# Tuning a nanobody against a bacterial glutaredoxin family protein

The target, a bacterial glutaredoxin family protein: MKSKVTIYSRHGCHLCDVMKDQVVQIQSDLQFTIEIIYIDKNIELEEKYGEQVPVIMIDGDIHDFFKLNETRFRKALTS

The starting nanobody, numbered sequentially rather than by an antibody scheme: QVQLQESGGGLVQPGGSLRLSCAASGRTFDIYRMSWFRQAPGKEREFVATANWDDGDTFYADSVQGRFTVSRDNAKNTVYLQMNSLKPEDTAVYYCAIDILVNGYSLRQYWGQGTQVTVSS

A model of the two together, with the target as the first chain:
Amino acid sequence: MKSKVTIYSRHGCHLCDVMKDQVVQIQSDLQFTIEIIYIDKNIELEEKYGEQVPVIMIDGDIHDFFKLNETRFRKALTS
Amino acid sequence: QVQLQESGGGLVQPGGSLRLSCAASGRTFDIYRMSWFRQAPGKEREFVATANWDDGDTFYADSVQGRFTVSRDNAKNTVYLQMNSLKPEDTAVYYCAIDILVNGYSLRQYWGQGTQVTVSS
Repeated sequence: MKSKVTIYSRHGCHLCDVMKDQVVQIQSDLQFTIEIIYIDKNIELEEKYGEQVPVIMIDGDIHDFFKLNETRFRKALTS
Repeated sequence: QVQLQESGGGLVQPGGSLRLSCAASGRTFDIYRMSWFRQAPGKEREFVATANWDDGDTFYADSVQGRFTVSRDNAKNTVYLQMNSLKPEDTAVYYCAIDILVNGYSLRQYWGQGTQVTVSS
């Protein structure tokens, strides 16, 4: 079963853009799906994640926030 | 197997400063990051600041950006939180957390017992 990678993001967020680009580049070698969820104008999501964007999840579990460690991320997807 | 000891809390007037410390002891082989969280009475625990262990990058909640600085001493396995321009809304119990890397990708998290910070006239 393919992993699902979710990124909680905000418009105008430089760290979010960096993480999205990284994940797309890794997808060229590893099989997973990507879902981007923007938290702008969503009160519930802003309360949950607004202080920590970008937040990246693998299969619904938080993997990291702010910055992606590529080695750790690849190991999580292939283990 | 990891124990965290926070210190440096206290009572301070608005506009004042405090410096919190958190020392990790025990067998800490693979520290991924150390972070500060806080919990005010009747509220959920919230993120304050983090220091990544590998590259030393730091990140802050918007509410403390520019007023708080997180730093670390790798030799002592210690993280600090310098809190300047303190406001009454910073009143909370401040907790230190450590994330230990396991198997190259899993994180195991340990928490300190917290230190009280009170900002009041």

All structures and binding effects here are computed, not measured.

## Y32→F, F59→W, G104→L, Y105→G

Binder Y32 hydrogen-bonds to target D64 and R72, F59 rests on target L15, F66 and K67, and G104 grazes the target helix that Y105 lies against. Are these swaps worth keeping for predicted binding?

No, it declines sharply, and no reliable complex emerges. Losing the Y32 hydroxyl or the Y105 ring could matter, but the effects cannot be separated.

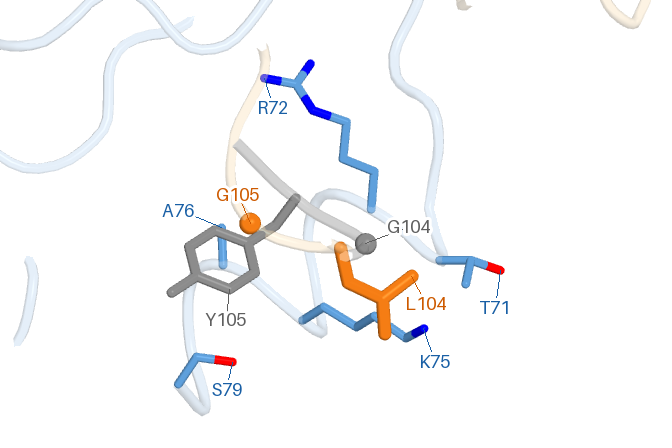
Y105→G and G104→L near target R72, K75, A76 and S79, with old side chains gray, new ones orange and target residues blue. Each close-up shows one of several predicted models, with close polar atoms joined by dashes; the text goes by what most predictions agree on, which may be fewer bonds.

## R33→F, G104→D, Y105→R

Binder R33 forms a salt bridge with target D64 and touches F65. In CDR3, G104 and Y105 face target R72 and K75. Are these swaps tolerated without loss of predicted affinity?

Yes, it is about unchanged, so the start remains the running best. The binder shifts: R105 pairs with target D59, D104 gains backbone hydrogen bonds with H63 and R72, and F33 keeps the F65 contact. Lost salt bridges, including binder D55's with target K67, may offset the gains.

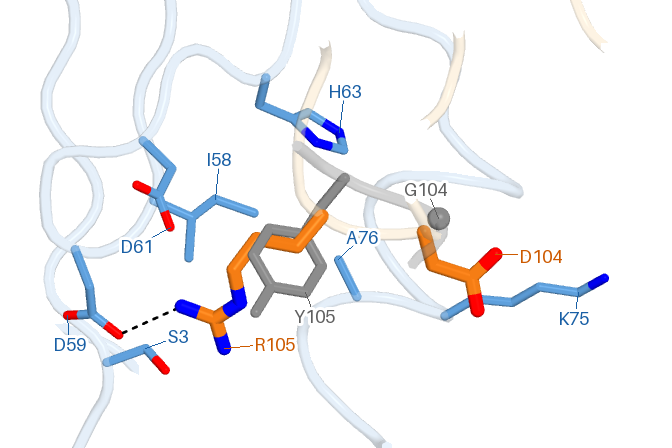
Y105→R and G104→D near target I58, D59, H63, K75 and A76.

## Y105→R, Q109→R

Binder Y105 lies along target K75, A76 and S79, while Q109 makes no lasting contact. Do these arginines raise predicted binding?

They don't; they lower it. The binder shifts and R105 again reaches target D59, but R109 only brushes Q52 and F65. Binder E46 approaches target E51 and L107 leaves target R72, so the new salt bridge may not repay the rearrangement.

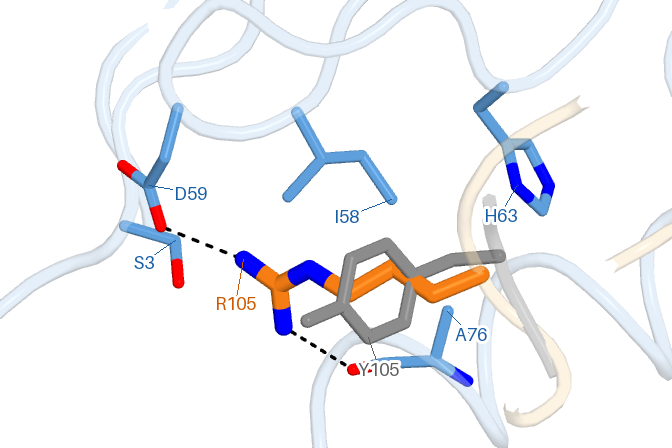
Y105→R near target I58, D59, H63 and A76.

## T50→I, F59→M, L101→R, Y105→R

Binder T50 and F59 touch target F66, while L101 and Y105 meet target R72. Does this variant weaken or strengthen the modelled association?

It weakens it greatly, leaving the placement uncertain. Arginine at 101 could repel target R72, and methionine lacks a flat ring for F66, but neither is tested alone.

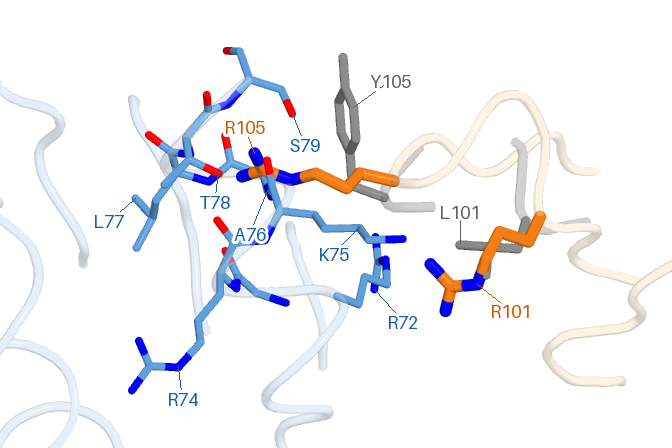
Y105→R and L101→R near target R72, K75, A76 and S79.

## D57→E, L101→T, Y105→L, L107→S

Binder D57 pairs with target K67, and L101, Y105 and L107 surround target R72. Would adopting these swaps pay off in predicted binding?

No, it falls steeply, with no dependable pose. The smaller CDR3 side chains may offer too little surface to the long stem of R72.

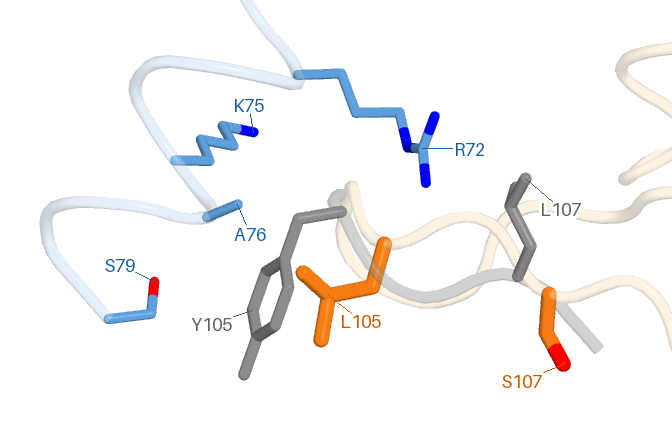
Y105→L and L107→S near target R72, K75, A76 and S79.

## W53→S, S106→T

Neither binder W53, in CDR2, nor S106, in CDR3, holds a steady contact with the target. Does predicted affinity survive changing them?

No, much is lost, and the binder finds no convincing position. Contacts do not explain this; these residues might help shape their loops.

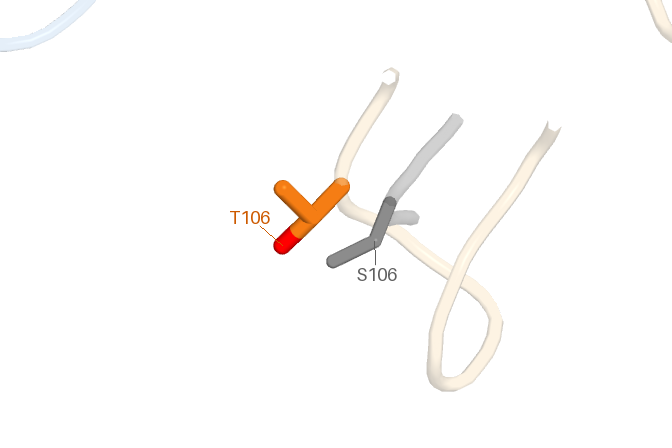
S106→T, with no target residue close enough to be drawn.

## G104→D, Q109→R

Binder G104 skims target R72 and K75, and Q109 has no regular partner. Is binding predicted to rise with these swaps?

It isn't; it drops heavily, and the complex is poorly defined. D104 was tolerated alongside F33 and R105, so its effect may depend on its company.

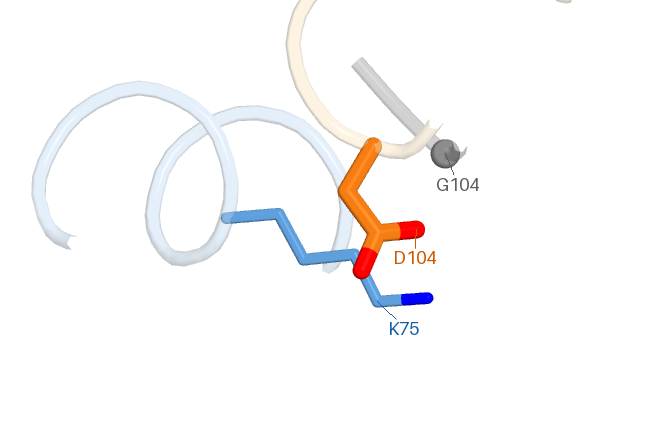
G104→D near target K75.

## Y32→R, Y105→H

Binder Y32 touches target D64, N69 and R72, and the Y105 backbone hydrogen-bonds to R72. Is the modelled association weaker or stronger with this pair?

Much weaker. The binder shifts, R32 pairs with target D64, and H105 touches H63 and A76. Neither holds R72, which may cost more than the salt bridge brings.

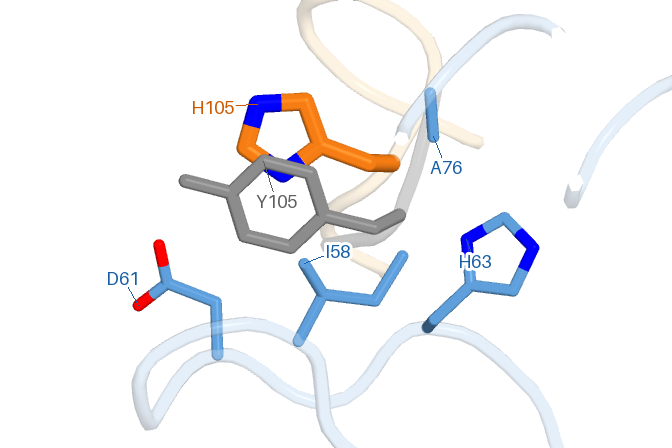
Y105→H near target I58, D61, H63 and A76.

## Y32→I, G104→S

Binder Y32 links target D64 and R72 through hydrogen bonds, while G104 hardly reaches the target. Are these swaps worth adopting for predicted binding?

No, it declines greatly. I32 touches only target R72, and S104 grazes K75 and S79. Isoleucine's side chain cannot hydrogen-bond, a plausible cause, though binder Y105 and L107 also lose contacts with R72.

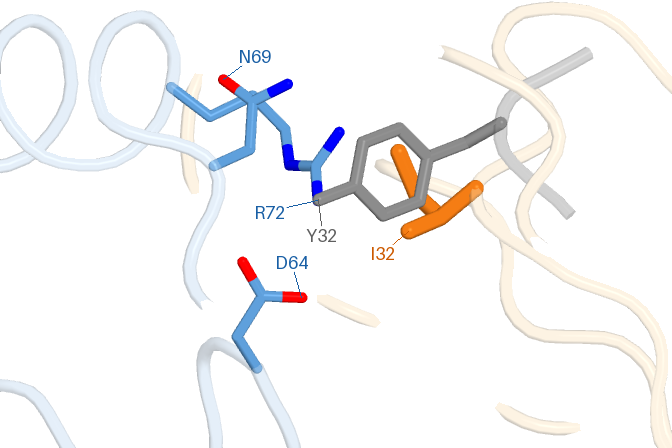
Y32→I near target D64, N69 and R72.

## Y32→Q, D55→E

Binder Y32 sits between target D64 and R72, and D55 forms a salt bridge with target K67. Are these polar replacements tolerated without loss of predicted affinity?

No, the loss is large and no pose can be trusted. Glutamine lacks the ring and glutamate lengthens the acid's reach, so polarity and charge alone may not suffice.

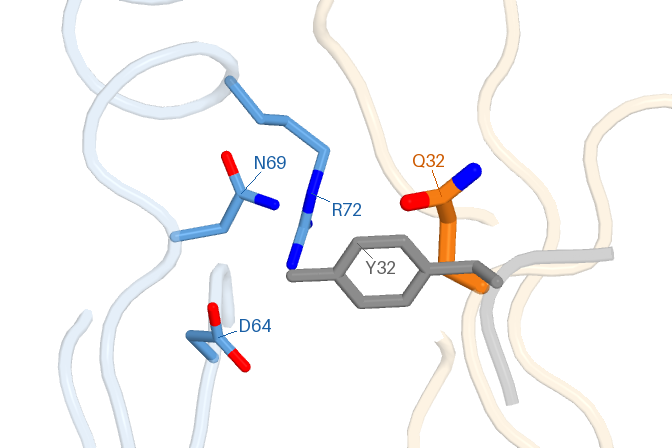
Y32→Q near target D64, N69 and R72.

## R33→H, Y105→F

Binder R33 pairs with target D64, and Y105 covers target K75, A76 and S79. Does this variant raise predicted binding?

It doesn't; it lowers it sharply. F105 keeps the tyrosine's contacts, and H33 still touches target F65, with a hydrogen bond to D64 replacing the salt bridge. Such modest changes do not explain so large a drop.

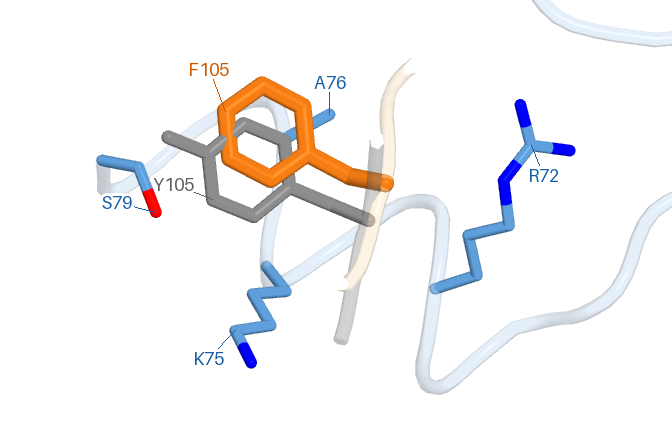
Y105→F near target R72, K75, A76 and S79.

## R33→N, F59→V, L101→F

Binder R33 meets target D64 and F65, F59 covers target L15, F66 and K67, and L101 touches target R72. Do these swaps loosen or tighten the modelled association?

They loosen it greatly, leaving no credible arrangement. Valine may be too small for the patch around F66, though the other swaps could contribute.

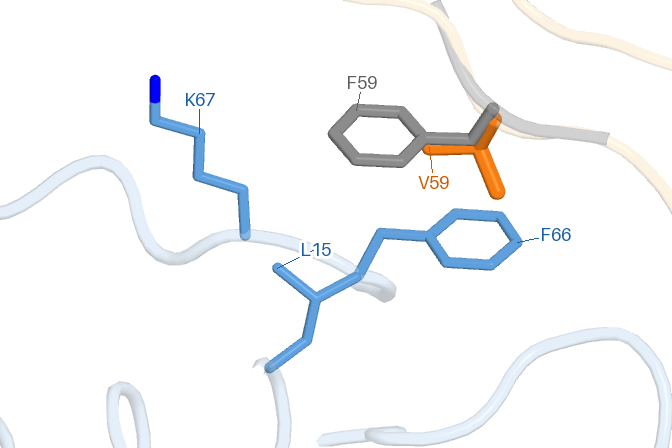
F59→V near target L15, F66 and K67.

## R33→L, Y105→R, Q109→R

Binder R33 contacts target D64 and F65, Y105 lies on the target helix at K75 and A76, and Q109 has no steady partner. Is this combination worth keeping for predicted binding?

Yes, binding is predicted to improve, and this becomes the running best. The binder shifts: L33 rests on target F65, R105 pairs with D59 and lies against I58, R109 hydrogen-bonds to Q52, and L107 bonds backbone to backbone with I62.

Y105→R and Q109→R fared worse without R33→L, so that swap makes the difference here. In the shifted pose, a nonpolar neighbor probably suits F65 better than a charged one.

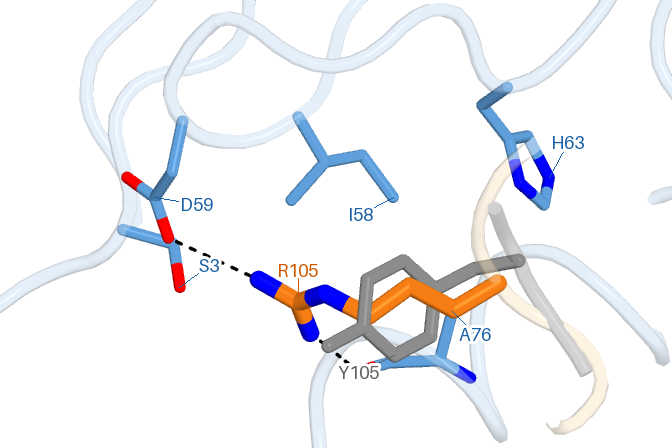
Y105→R near target I58, D59, H63 and A76.

## L33→R, G104→T, R105→Y

In the running best, L33 touches target F65, G104 grazes H63, R72 and A76, and R105 pairs with D59. Is predicted affinity preserved by two reversions and a threonine?

No, it falls a long way, with no reliable placement. Undoing L33 and R105 probably removes support for the shifted pose; threonine's share is unknown.

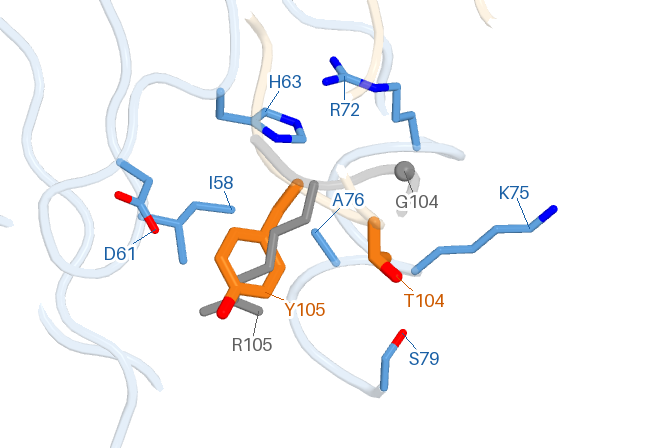
R105→Y and G104→T near target I58, H63, R72, K75 and A76.

## T50→P, D55→I, L101→Y, S106→A

Binder T50 touches target F66, D55 pairs with K67, L101 rests on R72, and S106 brushes D61 and I62. Does predicted binding go up with these swaps?

It doesn't; it goes far down. Y101 adds a hydrogen bond to the target H63 backbone and A106 touches D61, but P50 scarcely reaches F66. I55 cannot pair with target K67, and binder D57 loses its salt bridge too, a likely cost.

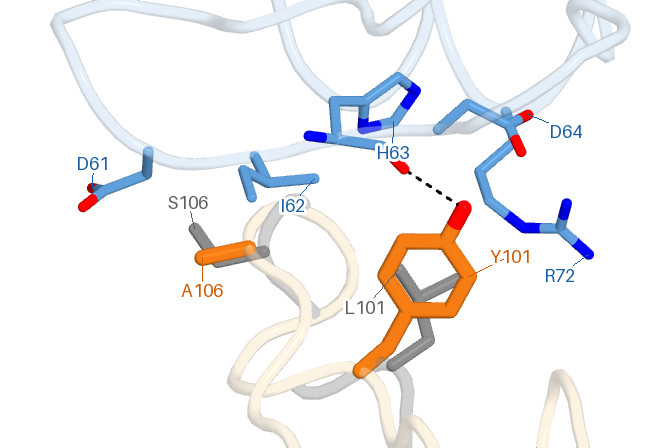
L101→Y and S106→A near target D61, I62, H63 and R72.

## F29→S, G104→D

Binder F29, in CDR1, makes no lasting target contact, and G104 only skims target H63, R72 and A76. Does this variant weaken or strengthen the modelled association?

It strengthens it and becomes the running best. D104 makes backbone hydrogen bonds with target H63 and R72 and lies against K75 and A76. S29 stays out of contact, so seating position 104 against the helix is the likelier cause, though it is not isolated.

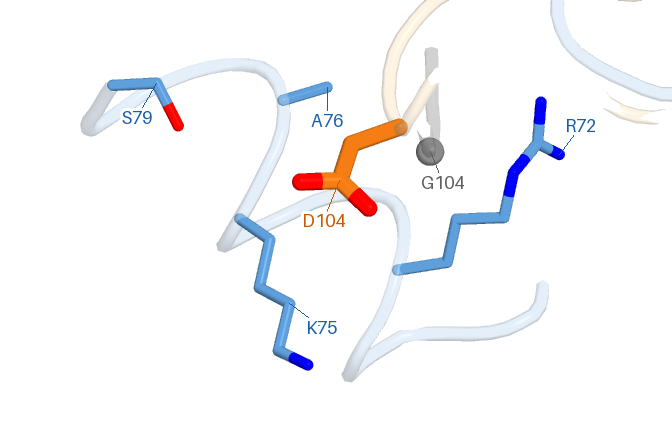
G104→D near target R72, K75, A76 and S79.

## L33→I, N52→E, D104→W, R109→I

Binder L33 touches target F65, N52 grazes K67, D104 bonds with H63 and R72, and R109 bonds with Q52. Would these swaps be worth keeping for predicted binding?

No, it declines steeply. I33 only brushes target F65, E52 puts a negative charge near D64, and I109 loses contact. W104 touches K75 but lacks the backbone hydrogen bonds, perhaps because it is too bulky to seat.

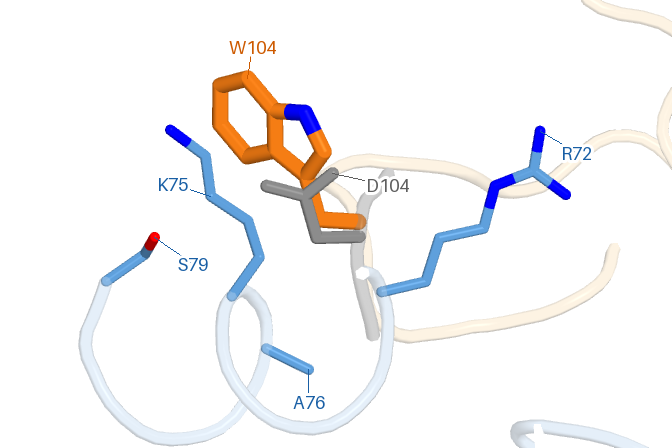
D104→W near target R72, K75, A76 and S79.

## D30→N, L33→F, N103→G, D104→Y

Binder D30 has no steady partner, L33 rests on target F65, N103 grazes R72, and D104 lies against K75 and A76. Are these swaps tolerated without loss of predicted affinity?

Yes, and it even improves, making this the running best. F33 meets target F65, Y104 keeps the aspartate's contacts, and binder Y32 regains its hold on target R72. Neither N30 nor G103 makes steady contact. The rings may fit more snugly, and glycine may ease the loop's turn, but no swap can be credited alone.

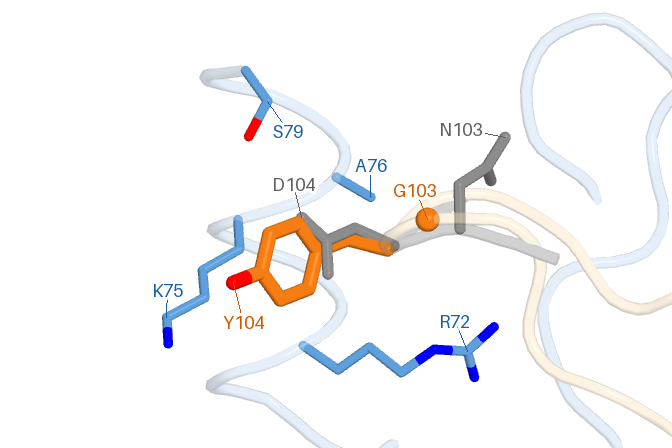
D104→Y and N103→G near target R72, K75, A76 and S79.

## D55→S, Y104→H, R105→K, L107→I

Binder D55 pairs with target K67, Y104 bonds with H63 and R72, R105 pairs with D59, and L107 touches I62, H63 and F65. Do these swaps raise predicted binding?

They don't; they lower it. K105 keeps the salt bridge to target D59 and I107 the backbone bond to I62. However, S55 lets go of K67, H104 loses the H63 bond, and binder Y32 leaves target R72, losses that plausibly add up.

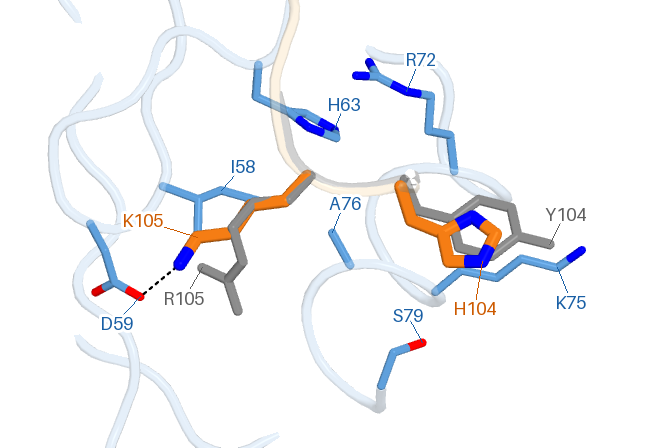
R105→K and Y104→H near target I58, D59, H63, R72 and A76.

## What this target wants

The best design overall carries F29→S, D30→N, R33→F, N103→G, G104→Y, Y105→R and Q109→R. It is predicted to bind far better than the start, with a confidently modelled interface.

Its sequence: QVQLQESGGGLVQPGGSLRLSCAASGRTSNIYFMSWFRQAPGKEREFVATANWDDGDTFYADSVQGRFTVSRDNAKNTVYLQMNSLKPEDTAVYYCAIDILVGYRSLRRYWGQGTQVTVSS

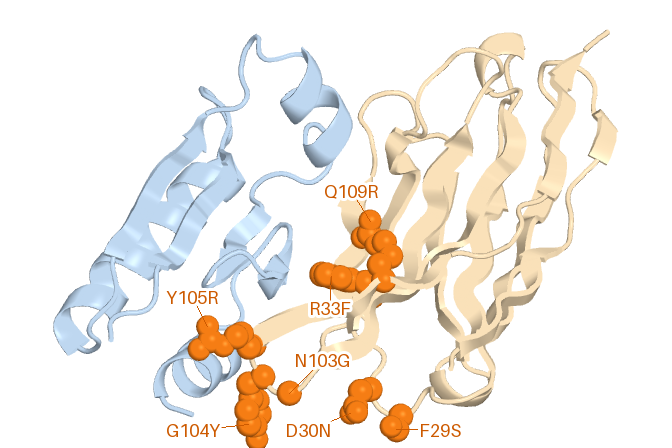
The final complex, with the target pale blue, the binder pale orange and side chains that differ from the start as orange spheres.

The predictions favor a positive side chain at binder 105 reaching target D59, together with leucine or phenylalanine at 33 against target F65. With that pair in place, they favor tyrosine or aspartate at 104, lying on target K75 and A76 and making backbone hydrogen bonds with H63 and R72. Binder L107 extends this grip by pairing with the backbone of target I62.

They also favor keeping binder Y32 between target D64 and R72, L101 against R72, the acids D55 and D57 around K67, and F47, T50 and F59 around the aromatic F66.

Variants fared poorly when they replaced Y32, F59 or D55, put tryptophan at 104, added an acid near target D64, or introduced R105 while keeping R33. Every variant combined swaps, so these are patterns in the predictions rather than rules for single residues.